Interviewer: The target is a DUF1902 domain-containing protein from Rhizobium: MTTIKRYQVEQHTACDGWTNTWTEEEGGETTLQTFSSRAEAMAALTEFLEDLRVAVEAGDMAETYHRADFRVRAVRSRAGVEA

The starting nanobody, numbered sequentially, is: QVQLQESGGGLVQPGGSLRLSCAASGRTYSNGITSWFRQAPGKEREFVAVAILSIDKTFYADSVQGRFTVSRDDAKNTVYLQMNSLKPEDTAVYYCAIKSYASDSRAKTYWGQGTQVTVSA

Predicted complex (target, then binder):
Amino acid sequence: MTTIKRYQVEQHTACDGWTNTWTEEEGGETTLQTFSSRAEAMAALTEFLEDLRVAVEAGDMAETYHRADFRVRAVRSRAGVEA
Amino acid sequence: QVQLQESGGGLVQPGGSLRLSCAASGRTYSNGITSWFRQAPGKEREFVAVAILSIDKTFYADSVQGRFTVSRDDAKNTVYLQMNSLKPEDTAVYYCAIKSYASDSRAKTYWGQGTQVTVSA
Repeated sequence: MTTIKRYQVEQHTACDGWTNTWTEEEGGETTLQTFSSRAEAMAALTEFLEDLRVAVEAGDMAETYHRADFRVRAVRSRAGVEA
Repeated sequence: QVQLQESGGGLVQPGGSLRLSCAASGRTYSNGITSWFRQAPGKEREFVAVAILSIDKTFYADSVQGRFTVSRDDAKNTVYLQMNSLKPEDTAVYYCAIKSYASDSRAKTYWGQGTQVTVSA
């Protein structure tokens, strides 16, 4: 039995705590998005947070979102499983 | 490979309403940021609204706040812009764009071709 370490971006939600809300969908299939390395997950999250900051500034300067509401966490999956 | 198709534009009288659609096909992501922009003849492209799916938030330009509403139908991979109380100043070509975040080259910004909205007496 072989599992591999992958990484996911998690968002802190009021009802469910830290949850991976990032999914991908194609052809009616929905899968949880995971990354092969922490660096890739962090890069995606960083770019998302930068774009979120820009969007908030364009629309409403009073609203803020903090890096602390998001995190990268390691997860285990079966080897060879892909979305 | 996200493909975007805008629809729903047209001619409407001041005070009227229109609903624009931005339908996405191909591989889509829940972390997507969907934006609406507009461009009137002779003017620079102007931000209208943005929907950030993963945090369930929308933001609007001051000029449309309270009149325009973004909504979404996940089953159809479609984002809507409901435009109420339309004014002649809202006349423009409206564009949708989507940006997603992933570990490969598929995570890019994609634009639709635009749909014309004309508000005139």

Designer: All structures and binding effects here are computed estimates that experiments would have to confirm.

Interviewer: Could N31Q/I52T tighten the binder's hold?

Designer: No, a far looser hold is predicted, with no reliable placement. Binder N31 normally touches target W22 and hydrogen-bonds to Q33, while binder I52 meets target L52. Lengthening the amide or making the hydrophobic contact polar could be responsible.

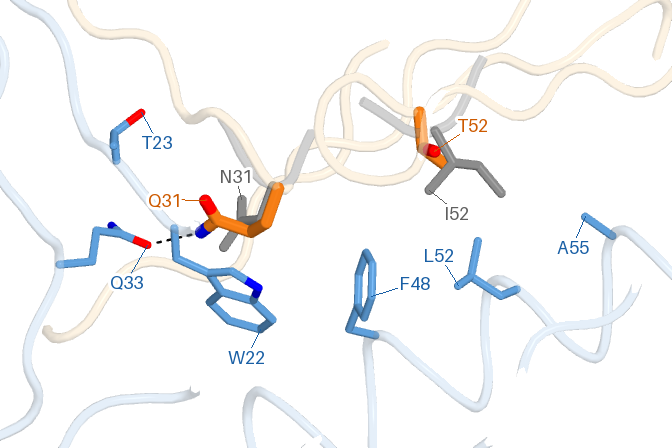
N31Q/I52T near target W22, Q33 and L52, with old side chains gray, new ones orange and target residues blue. Dashes in these pictures mark polar contacts in a single prediction; the text follows the consensus of the predictions, so the two can differ.

Interviewer: Would R27L/S30Q outcompete the incumbent, still the starting design?

Designer: No, it would plausibly lose badly, and its position is uncertain. Leucine cannot keep binder R27's salt bridge to target E26, and glutamine may crowd the spot where binder S30 hydrogen-bonds to the backbone of target T21 and T23.

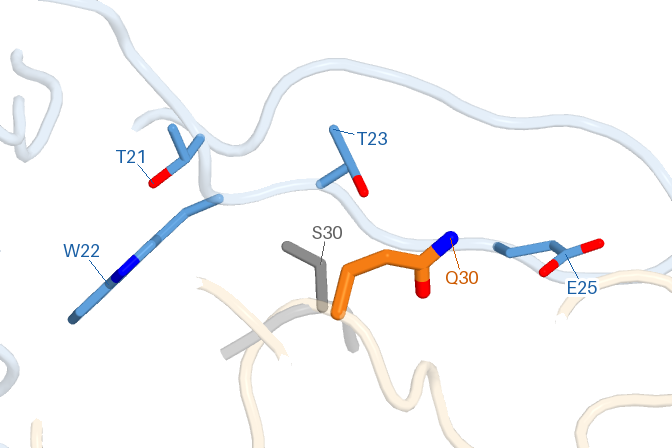
S30Q laid onto the earlier pose, near target T21 and T23.

Interviewer: Is K99L/Y101F/S103F expected to increase affinity?

Designer: No, a large decrease is expected, without a trustworthy pose. In CDR3, the binder gives up K99's salt bridges to target E47 and D51, and the Y101 hydroxyl that can hydrogen-bond to D51. Phenylalanine also adds bulk beside target F35 and E40.

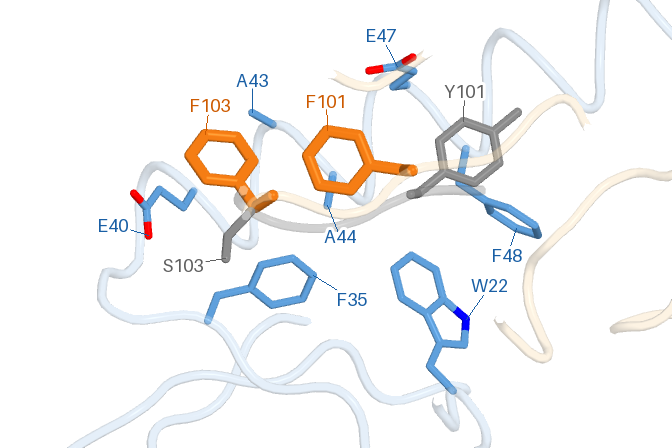
Y101F/S103F near target F35, E40, E47 and F48.

Interviewer: Could Y29R/K57N give a tighter hold?

Designer: Yes, a tighter hold is predicted, and this becomes the incumbent. Binder Y29 only rests against target E24 and Q33, whereas arginine forms a salt bridge with E24, plausibly suiting that acidic strand. Binder position 57 trades a salt bridge with target E63 for a hydrogen bond to T64.

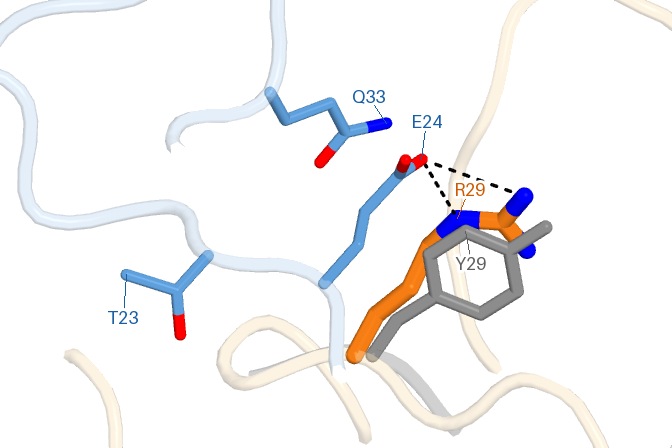
Y29R near target E24 and Q33.

Interviewer: Would F59R/Y101M/S103A outcompete the incumbent?

Designer: No, plausibly it would lose. Binder R59 only grazes the target loop where phenylalanine lies against D60, M61 and A62. Binder M101 still touches target F48 and D51 but lacks tyrosine's hydrogen bonds, and A103 loses target F35 and E40.

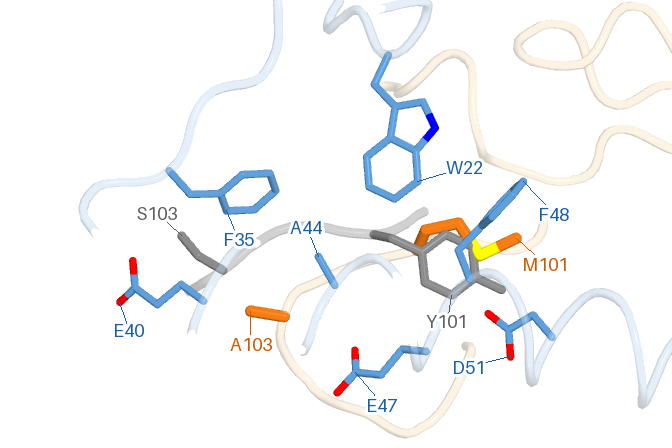
Y101M/S103A near target F35, E40, F48 and D51.

Interviewer: Should G26E/Y101W/A107P raise affinity?

Designer: No, a steep drop is expected, and the binding mode is unresolved. Binder E26 would put negative charge near target E25 and E26. Tryptophan may not fit binder Y101's place among target W22, E47, F48 and D51, and proline could distort CDR3.

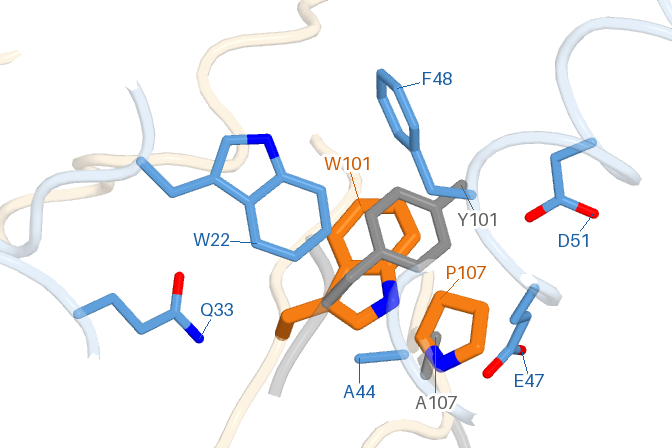
Y101W/A107P laid onto the earlier pose, near target W22, E47 and D51.

Interviewer: Could R27Q/S30T/N31L strengthen the grip?

Designer: No, the predicted grip is much weaker, with no dependable pose. The binder's CDR1 loses the charge that pairs with target E26 and the amide facing target Q33. Threonine keeps a hydroxyl, but its extra methyl may crowd target T23.

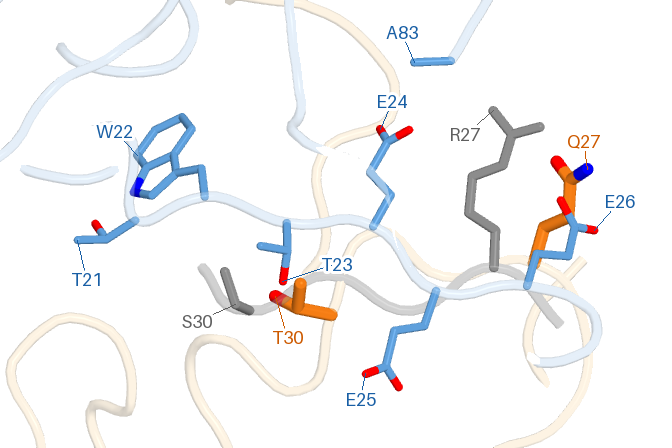
S30T/R27Q laid onto the earlier pose, near target T23 and E26.

Interviewer: Would F59L/S103G/A107Q beat the incumbent?

Designer: No, it would probably lose. Binder L59 keeps target M61 and reaches A55, but lets go of D60 and A62. Binder G103 merely brushes target F35 and E40, and Q107 finds no steady partner. Smaller side chains at 59 and 103 may cover too little surface.

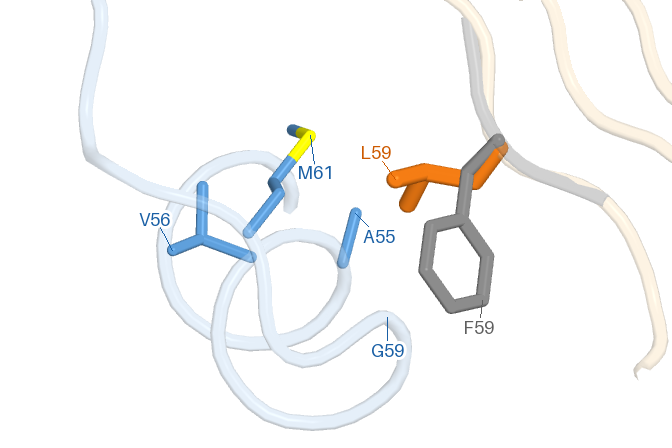
F59L near target A55 and M61, with the old binder laid onto the new pose.

Interviewer: Is R29Y/A102G expected to improve affinity?

Designer: No, a decrease is expected. Binder Y29 touches target E24 and Q33, but the salt bridge is gone. Binder position 102 makes the same faint contacts either way, so I suspect the lost charge, though glycine could also loosen the loop.

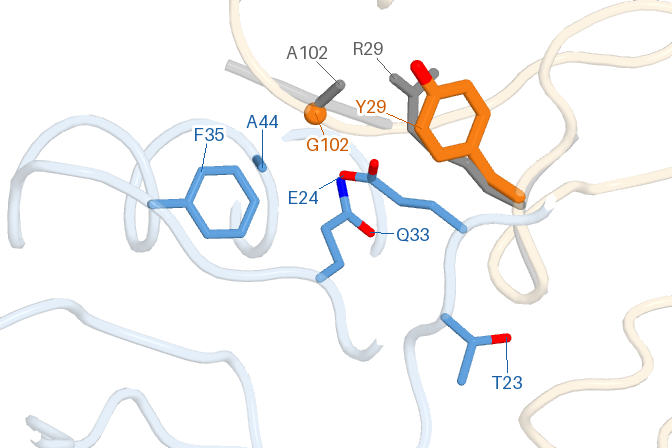
R29Y/A102G near target E24, Q33 and F35.

Interviewer: Could R29Y/N57K/A102G tighten the hold?

Designer: No, the modelled hold is looser. Binder position 29 again loses its salt bridge to target E24, although binder R27 picks one up. Binder K57 gives up the hydrogen bond to target T64 without regaining E63. We keep R29 and N57.

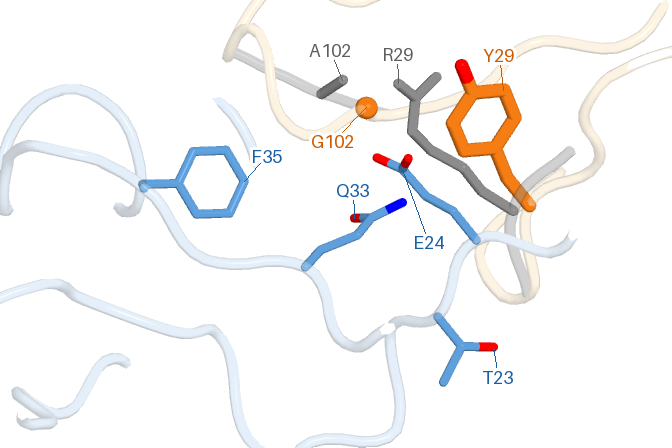
R29Y/A102G near target E24, Q33 and F35.

Interviewer: Would I33F/I52V outcompete the incumbent?

Designer: Yes, plausibly it would, so both mutations carry forward. Binder I33 touches only target L52, while phenylalanine spans F48, D51, L52 and M61. Binder V52 keeps target F48 but releases M61. The ring probably fills this largely hydrophobic patch better, perhaps with valine making room.

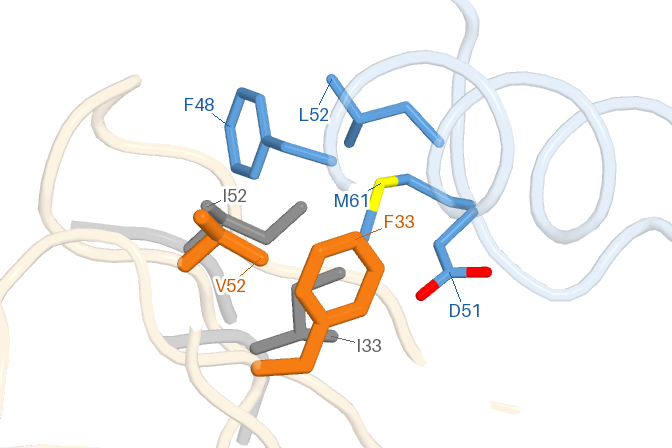
I33F/I52V near target F48, D51, L52 and M61.

Interviewer: Is I55F/F59E expected to increase affinity?

Designer: No, a large decrease is expected, and the placement is unreliable. Binder I55 fits against target F48 and L52, where a ring may be too bulky. Glutamate at binder position 59 replaces an aromatic contact with target M61 and could be repelled by D60.

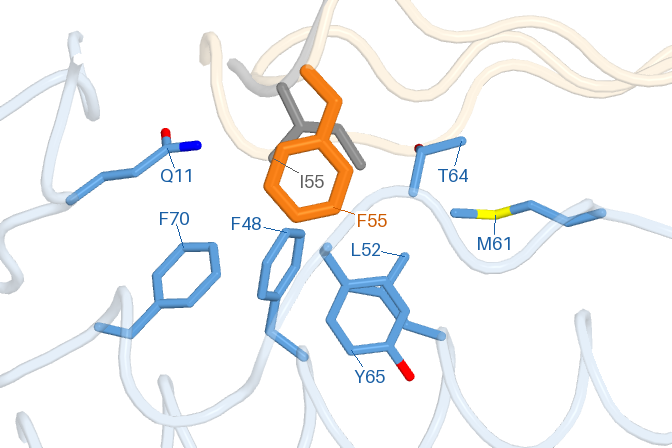
I55F near target F48, L52 and M61.

Interviewer: Could T28I/S54A/T109D give a firmer hold?

Designer: No, a looser one is predicted. Binder position 28 keeps its backbone hydrogen bond with target E25, binder A54 even gains one to target T21, and position 109 has no steady contact either way. Binder F59 slips off target G59, but the contacts don't really explain the decline.

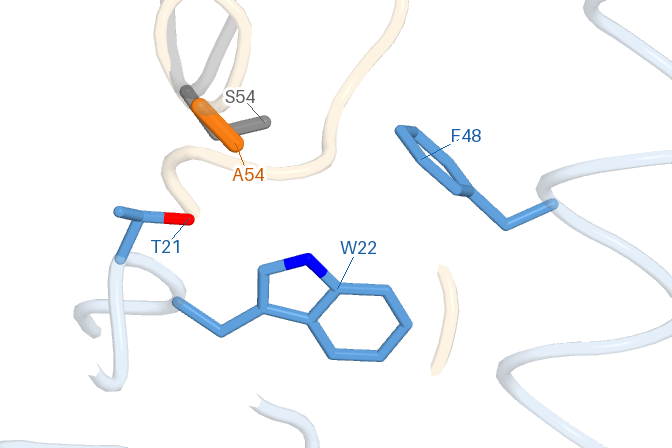
S54A near target T21, W22 and F48.

Interviewer: Would S30Y/N31I/R106H displace the incumbent?

Designer: No, it would likely lose by a wide margin, with no credible pose. Tyrosine may be too large for binder S30's place against target T21 and T23, and isoleucine cannot make binder N31's side-chain hydrogen bond to target Q33. Binder R106 only skims target E47 to begin with.

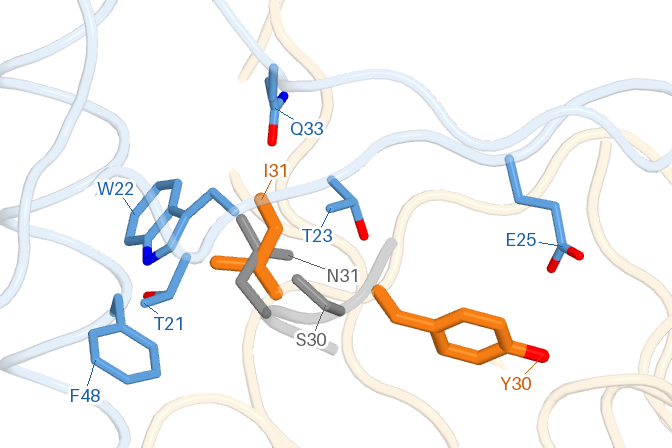
N31I/S30Y near target T21, W22, T23 and Q33.

Interviewer: Should G32D/F59W/A102S increase affinity?

Designer: Yes, an increase is expected, making this the incumbent. Binder F59 lies along the target loop from G59 to A62, whereas tryptophan keeps M61 and reaches L52 and V56 on the helix. Binder D32 has no steady contact and S102 only faint ones. That points to the larger ring, though no variant isolates it.

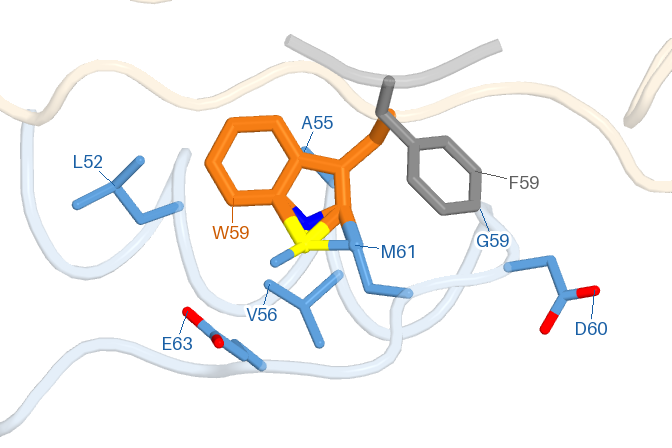
F59W near target L52, V56 and M61.

Interviewer: Could W59M/S102W tighten the hold?

Designer: No, a far looser hold is predicted. Binder M59 retains target M61 but loses L52 and V56. Binder W102, for all its size, hardly contacts target Q33 and F35, so it appears to offer little in return.

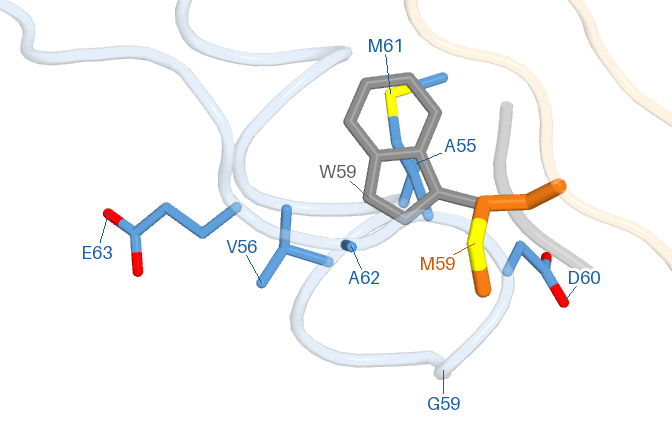
W59M near target V56 and M61.

Interviewer: Which design is best overall?

Designer: The one carrying Y29R/G32D/I33F/I52V/K57N/F59W/A102S. It is predicted to bind far better than the start, with a confidently modelled interface: QVQLQESGGGLVQPGGSLRLSCAASGRTRSNDFTSWFRQAPGKEREFVAVAVLSIDNTWYADSVQGRFTVSRDDAKNTVYLQMNSLKPEDTAVYYCAIKSYSSDSRAKTYWGQGTQVTVSA

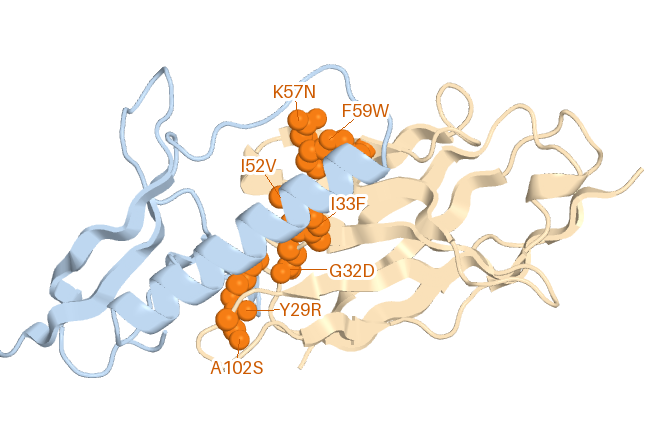
The final complex, with the target pale blue, the binder pale orange and side chains that differ from the start as orange spheres.

Interviewer: What does this target want from a binder?

Designer: The predictions favor positive charge facing its acidic residues: binder R27 and R29 against target E26 and E24, and binder K99 against target E47 and D51. They favor small, polar S30 and N31 in the binder, hydrogen-bonding to target T21, T23 and Q33, and binder Y101 combining a ring against target F48 with a hydrogen bond to D51. The hydrophobic patch of target F48, L52, V56 and M61 appears to suit aromatics at binder positions 33 and 59, alongside aliphatic V52 and I55.

Interviewer: And what should it avoid?

Designer: The predictions disfavor variants that enlarge binder S30, replace N31 or Y101, remove those positive charges or take the ring from position 59. Extra acid near the target's carboxylates also looks risky, and binder D62 already sits close to target D60. Since every round combines mutations, these preferences for single positions remain inferences.